# A nanobody against Gem-associated protein 7

The site on Caenorhabditis Gem-associated protein 7 posed a mixed chemical problem. Its strands and loops presented hydrophobic side chains alongside charged residues and exposed backbone, so a binder had to cover nonpolar surface without leaving buried polar groups unpaired. All structures and binding outcomes here came from a computational model, and none was measured experimentally.

Target sequence: MSSSNEQEEQNRRAVLRARYLSFLQKAANKPATVEMCEKTKVTATIKAFQLSSDHVIVENLSTPIGVLDRAVLRSSDIVKINLENNNS

Starting nanobody: QVQLQESGGGLVQAGGSLRLSCAASGSSISNYDVGWYRQAPGKEREFVAAIRSSGSTRYRDSVKGRFTISRDNAKNTVYLQMNSLKPEDTAVYYCAAMLVGSPFFHFYWGQGTQVTVSS

Predicted complex (target, then binder):
Amino acid sequence: MSSSNEQEEQNRRAVLRARYLSFLQKAANKPATVEMCEKTKVTATIKAFQLSSDHVIVENLSTPIGVLDRAVLRSSDIVKINLENNNS
Amino acid sequence: QVQLQESGGGLVQAGGSLRLSCAASGSSISNYDVGWYRQAPGKEREFVAAIRSSGSTRYRDSVKGRFTISRDNAKNTVYLQMNSLKPEDTAVYYCAAMLVGSPFFHFYWGQGTQVTVSS
């Protein structure tokens, strides 16, 4: 038997994770601006999310220094993801 | 994995020159594309110059012909030679490094060095 406080907190974390995963699925194959730790902004196309590691697979990652055709981002390094508005 | 330390900033009169150094530790800079950015007060950080691990270079239009980026892998250091400095070049200058040859994105910033150009 678990305390109601622990169960309530576990439920809230599960809701937040489900919303994050739903967002990533909707973001698939769309251009995005990704704000990383230490104020690094990059742009990329989100391709996949790897659940076991929380890695985000991206293509055409444009960084301040150059472009990587394909890269793996760690979710823990991501502060914010902004999708391009659907106006194209 | 790599730590970056800038040096060589300071106060210089317009028309003068400075050479910035970006010394890397913890990993070989030869495995990185390296760039310089700058940030003036109240402004966003902006690209200045970059040098790939291959040695190819790229510059912001406003610094072409005045600034030269170079690398010395034996000293684990990247340089920015800044000539014909103007007051609008005044900023904190940051170096950044991006690992090449890995599927994982690794990008690191230095701590910055102040450059002040007086008229």

Numbering is sequential along each chain and follows no antibody scheme. All mutations were in the nanobody, and each variant was made from and compared with the current lead, initially the starting design.

## CDR3 and its neighbours against the target's strands and loops

Variant 1 combined M98W and F105I in CDR3. M98 had rested against target T63, I65 and L68, while F105 had contacted target M36, V42, L61, T63 and L73 and shared a backbone hydrogen bond with target V72. Computed binding went down sharply. The model found no reliable placement for the nanobody, so contacts could not explain the loss or assign it to either mutation.

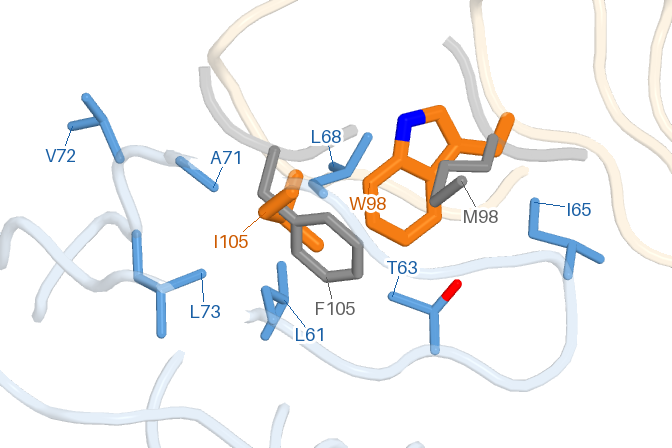
M98W and F105I near target L61, T63, I65, L68 and L73, with old side chains in gray, new ones in orange and target residues in blue. In every panel, a dashed line is a polar contact in that particular model; the text goes by what most predictions agree on, which may be fewer bonds.

Variant 2 paired H106R with F107M, also in CDR3. H106 had only grazed target R74, and F107 had lain against target T40, P64 and I65. Computed binding went up, and this became the current lead. R106 contacted target C37 and formed salt bridges with target E38 and D77, while M107 kept the phenylalanine's partners. A positive charge beside two acidic residues was a plausible benefit, although neither mutation was tested alone.

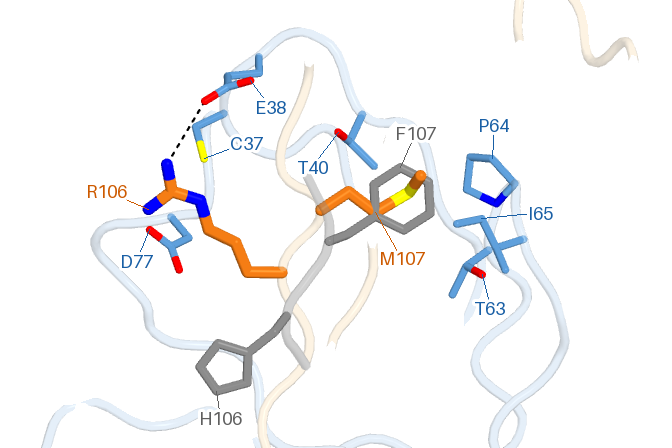
H106R and F107M with target C37, E38, T40, P64, I65 and D77.

Variant 3 introduced D33N in CDR1 and F104Y in CDR3. D33 had touched target I65, and F104 had touched target H55, V72 and R74. Computed binding rose, so both mutations were carried forward. N33 hydrogen-bonded to the backbone of target I65, and Y104 retained only target V72. In the nanobody framework, Y37 gained contact with target I65, and F47 with target P64 and I65. However, R106 lost its salt bridge to target D77, and W109 its packing on target E38. A neutral amide may have suited the nonpolar loop better than a carboxylate, but the two mutations' contributions could not be separated.

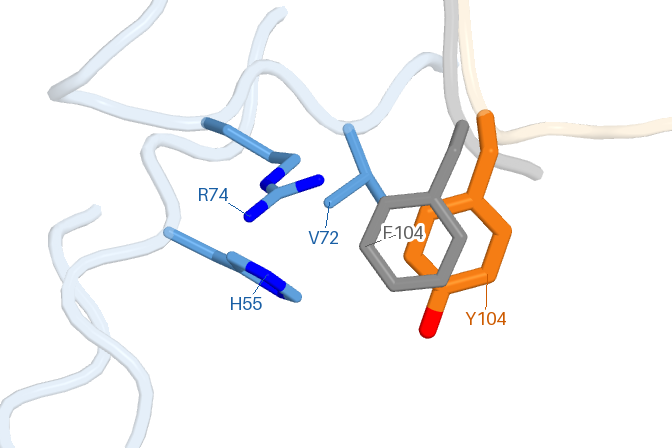
F104Y beside target H55, V72 and R74.

Variant 4 made R58L in CDR2, where the arginine had hydrogen-bonded to the backbone of target P64. Computed binding went down. L58 hardly reached that proline, and nanobody F47 lost contact with target I65. Leucine's side chain cannot donate a hydrogen bond, which probably loosened the hold on this loop.

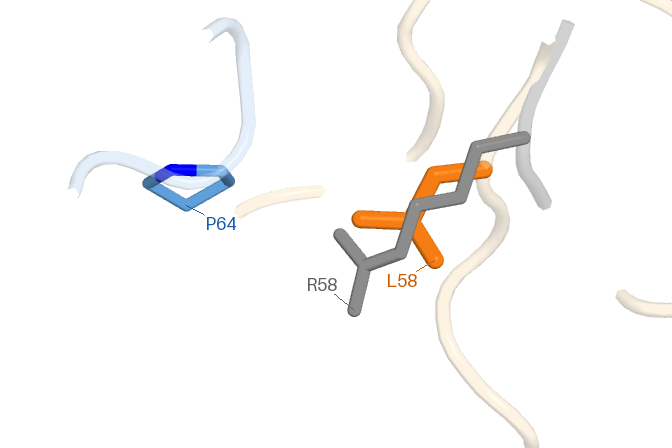
R58L beside target P64.

Variant 5, M107F, restored the starting residue where methionine had contacted target T40, T63 and I65. Computed binding went up, making this the current lead. F107 touched the same residues, while nanobody M98 gained contact with target T63 and W109 hydrogen-bonded to the backbone of target E38. A salt bridge between nanobody E44 and target K41 was lost. The rigid ring may have filled the space better and steadied its neighbours. This also suggested that H106R had driven the gain in variant 2, though the backgrounds differed.

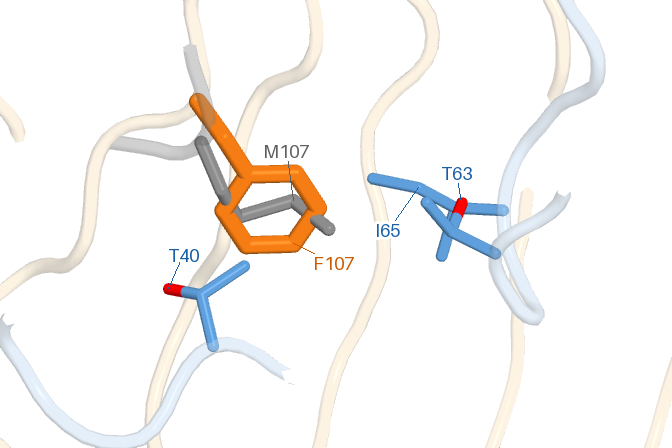
M107F with target T40, T63 and I65.

## The target's P64–I65 loop and the adjoining hydrophobic patch

Variant 6 combined M98H and Y104F. M98 had stretched along target T63, I65, G66, V67 and L68, and Y104 had rested on target V72. Computed binding fell steeply. H98 kept only target I65 and L68, F104 added target H55, and nanobody W109 lost its hydrogen bond to target T40. Poorer coverage by the more polar histidine was a likely cause, although this pair did not isolate it.

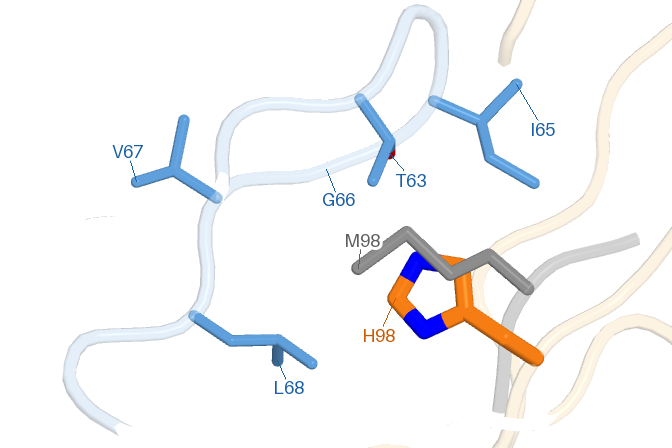
M98H with target T63, I65, G66, V67 and L68.

Variant 7 carried R58P and F105I. R58 had bonded to the backbone of target P64, and F105 had sat in a largely hydrophobic patch formed by target M36, T40, V42, L61, T63, L68 and L73. The result was a large drop in computed binding. P58 only brushed target P64, whose backbone now bonded to nanobody R52. I105 kept the backbone bond to target V72 but packed only against target L61, L68, A71 and L73, and nanobody M98 lost part of its footprint. Either the proline or the smaller side chain in the patch could have been responsible.

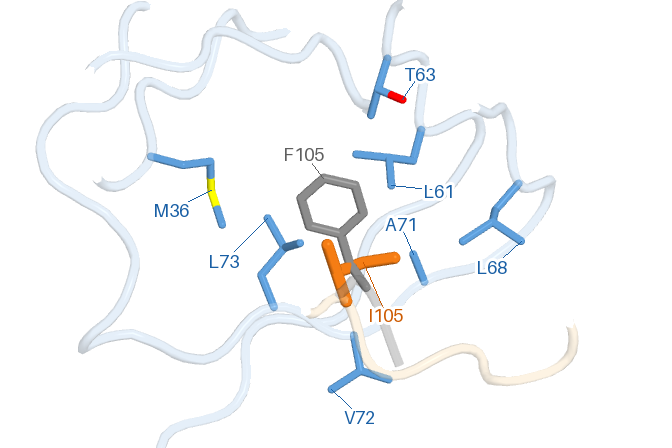
F105I among target M36, L61, T63, L68, A71, V72 and L73.

In variant 8, F107I replaced the ring lying against target T40, T63 and I65. Computed binding went down. I107 made only marginal contact with target T40, and nanobody M98 lost target T63 and V67. The shorter, branched side chain apparently could not span the same surface.

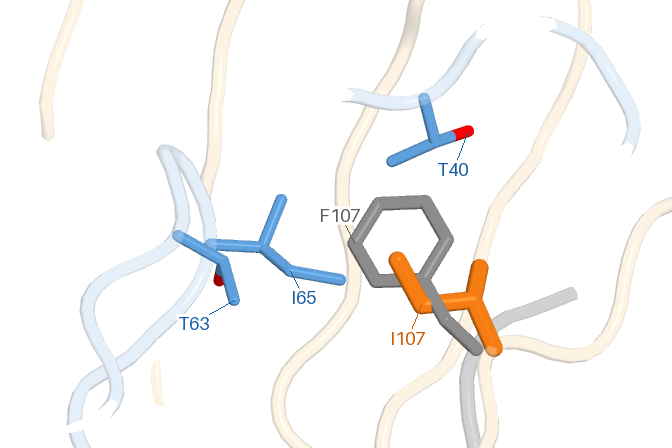
F107I with target T40, T63 and I65.

Variant 9, N33Q, lengthened the residue that had hydrogen-bonded to the backbone of target I65. Computed binding dropped sharply. Q33 kept that bond and also packed against the isoleucine. Nearby, nanobody Y37 exchanged its packing on target I65 for a bond to the backbone of target P64, and F47 lost that proline. The extra methylene may have disturbed the loop's seating on the framework, but these mixed changes did not clearly explain so large a loss.

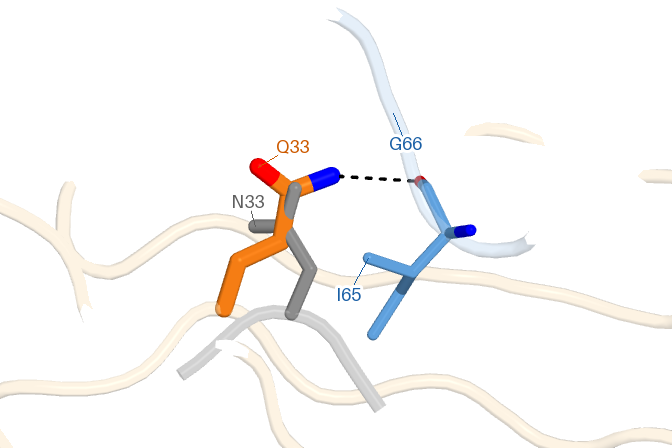
N33Q beside target I65 and G66.

Variant 10, F105W, enlarged the ring sitting among target M36, V42, L61, L73 and their neighbours. Computed binding went down by a wide margin. W105 preserved the backbone bond and every packing partner except target T40, while nanobody M98 lost target T63 and V67. The indole was perhaps too bulky to settle in without displacing the rest of CDR3.

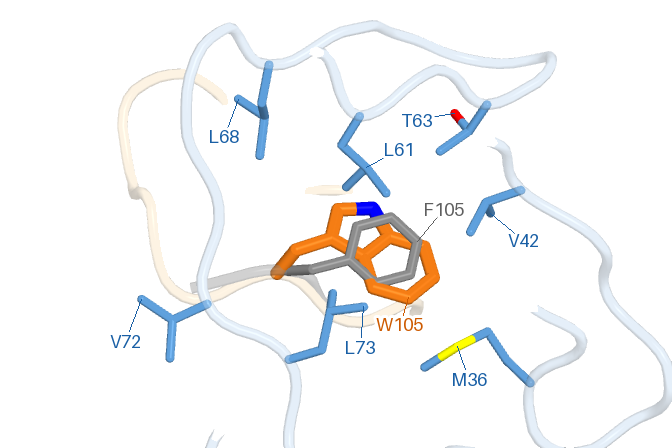
F105W among target M36, V42, L61, T63, L68, V72 and L73.

Variant 11 made R52Q in CDR2, at a residue that had only skimmed target G66. Computed binding was essentially unchanged, and the current lead was kept. Q52 had no consistent contact with the target, suggesting that this position contributed little.

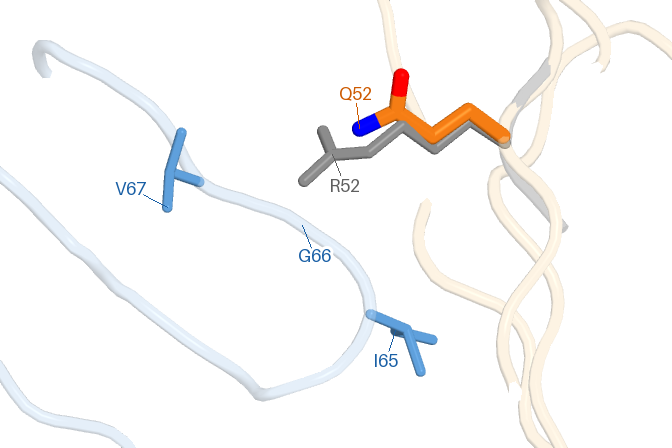
R52Q near target I65, G66 and V67.

Variant 12, M98Y, replaced the methionine running along target T63 and I65 through L68. Computed binding declined. Y98 touched target I65, G66 and L68 but missed T63 and V67. Nanobody N33 also lost its bond to target I65, and F105 its contact with target T40. A flexible chain probably followed this surface better than a ring, consistent with the variants carrying tryptophan or histidine here.

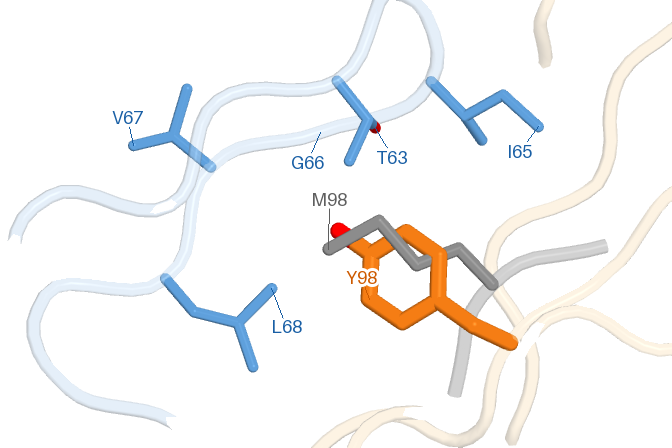
M98Y with target T63, I65, G66, V67 and L68.

## The strand faces around target T63 and V72

Variant 13 joined A97M and F105M in CDR3. A97 had scarcely touched target I65, whereas F105 had occupied the hydrophobic patch. Computed binding fell far below that of the current lead. No dependable pose emerged, leaving open whether added bulk at 97, loss of the ring at 105 or both were responsible.

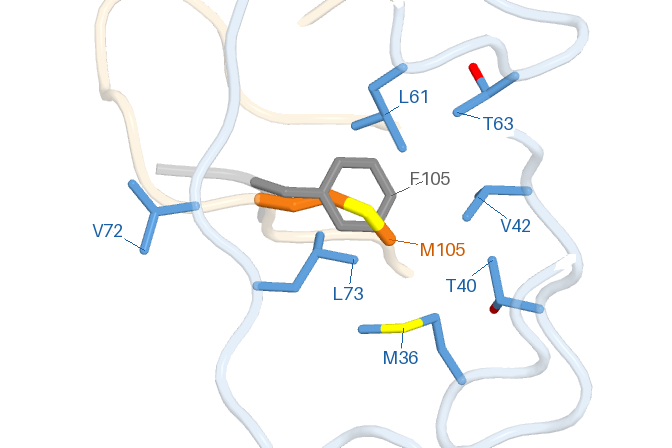
F105M with target M36, T40, V42, L61, T63, V72 and L73.

Variant 14, F107Y, added a hydroxyl to the ring contacting target T40, T63 and I65. Computed binding went down steeply. Y107 retained those partners and even hydrogen-bonded to target T63, while nanobody M98 lost target V67. The contacts offered little explanation, though burying the hydroxyl may have cost more than its new bond returned.

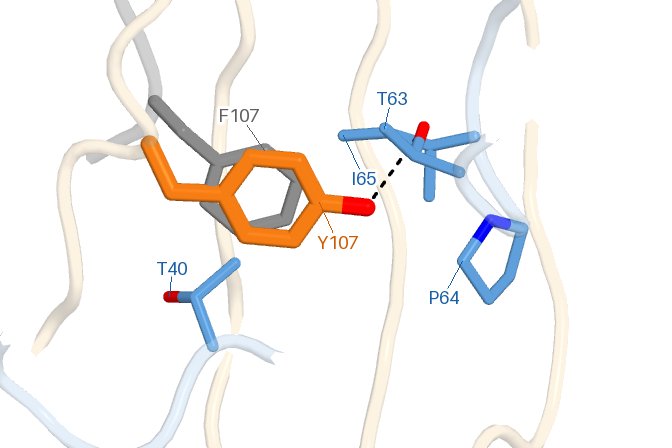
F107Y with target T40, T63, P64 and I65.

Variant 15 combined N33S and F105Q. N33 had bonded to the backbone of target I65, and F105 had packed into the patch around target L61 and L73. A large fall in computed binding followed, and the complex could not be modelled with confidence. A polar amide would be expected to suit the patch poorly, but the serine's share was unknown.

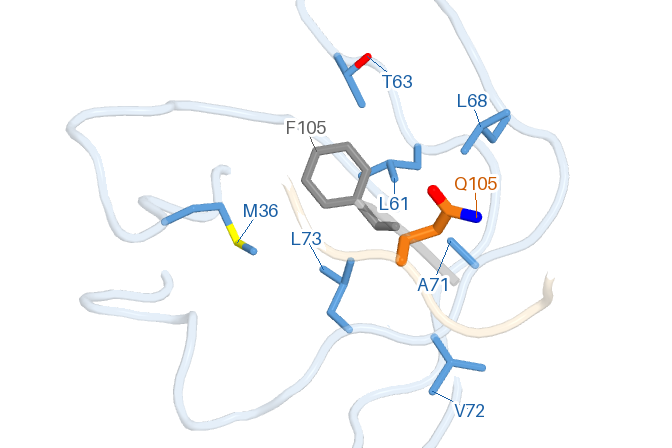
F105Q with target M36, L61, T63, L68, A71, V72 and L73.

Variant 16 paired P103I with Y104F in CDR3. P103 had shared a backbone hydrogen bond with target V72, and Y104 had leaned on the same valine. Computed binding held about level, and neither mutation was carried forward. I103 kept the bond, and both new side chains touched target V72. A main-chain interaction could plausibly tolerate such a swap. The result also pointed toward M98H as the main liability in variant 6.

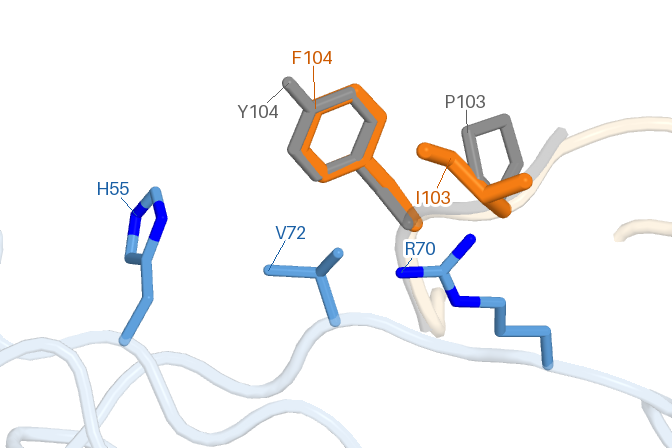
P103I and Y104F near target H55, R70 and V72.

Variant 17, F105V, replaced the ring that had reached across the patch from target L61 and L73 to M36 and V42. Computed binding went down sharply. V105 kept the backbone bond to target V72 but packed only against target L61 and L73. Nanobody F47 lost target I65, and M98 lost target T63. Valine probably left too much of the patch unfilled.

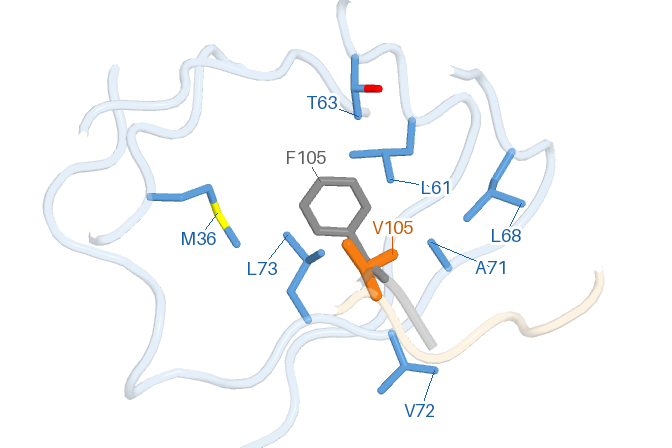
F105V among target M36, L61, T63, L68, A71, V72 and L73.

## The whole interface

Variant 5 was the best design overall, differing from the start by D33N, F104Y and H106R. Its computed binding was far above that of the starting design, and its interface was predicted with moderate confidence.

Final sequence: QVQLQESGGGLVQAGGSLRLSCAASGSSISNYNVGWYRQAPGKEREFVAAIRSSGSTRYRDSVKGRFTISRDNAKNTVYLQMNSLKPEDTAVYYCAAMLVGSPYFRFYWGQGTQVTVSS

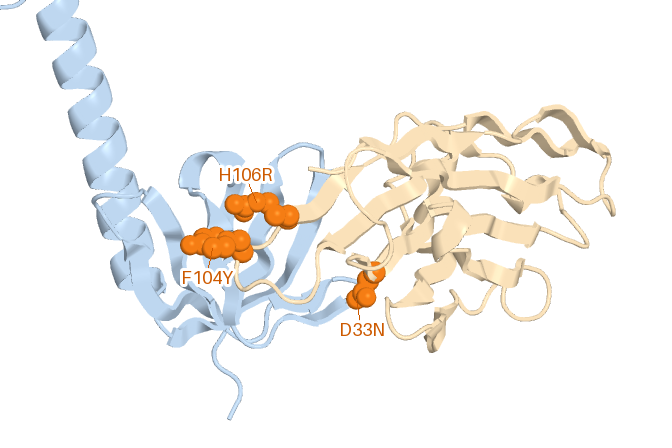
The final complex, with the target in pale blue, the nanobody in pale orange and the side chains that differ from the start as orange spheres.

The predictions favored a closely fitted hydrophobic core in CDR3. Phenylalanine at 105 filled the patch around target M36, V42, L61 and L73, phenylalanine at 107 covered target T40, T63 and I65, and a flexible methionine at 98 followed the target from T63 to L68. Every variant that replaced F105 fared far worse, whether the substitute was smaller, larger or polar. Methionine, isoleucine and especially tyrosine were disfavored at 107, as were variants with rings at 98.

Around that core, the predictions favored hydrogen bonds to the target's backbone: a short neutral amide at 33 for target I65, arginine at 58 for target P64, and the main chain at 103 and 105 for target V72. They argued against lengthening 33 to glutamine or making 58 nonpolar, while 52, 103 and 104 appeared more tolerant. Arginine at 106 accompanied a gain, but its role remained uncertain, because in the final model it lay near the like-charged target R74 without its earlier salt bridges.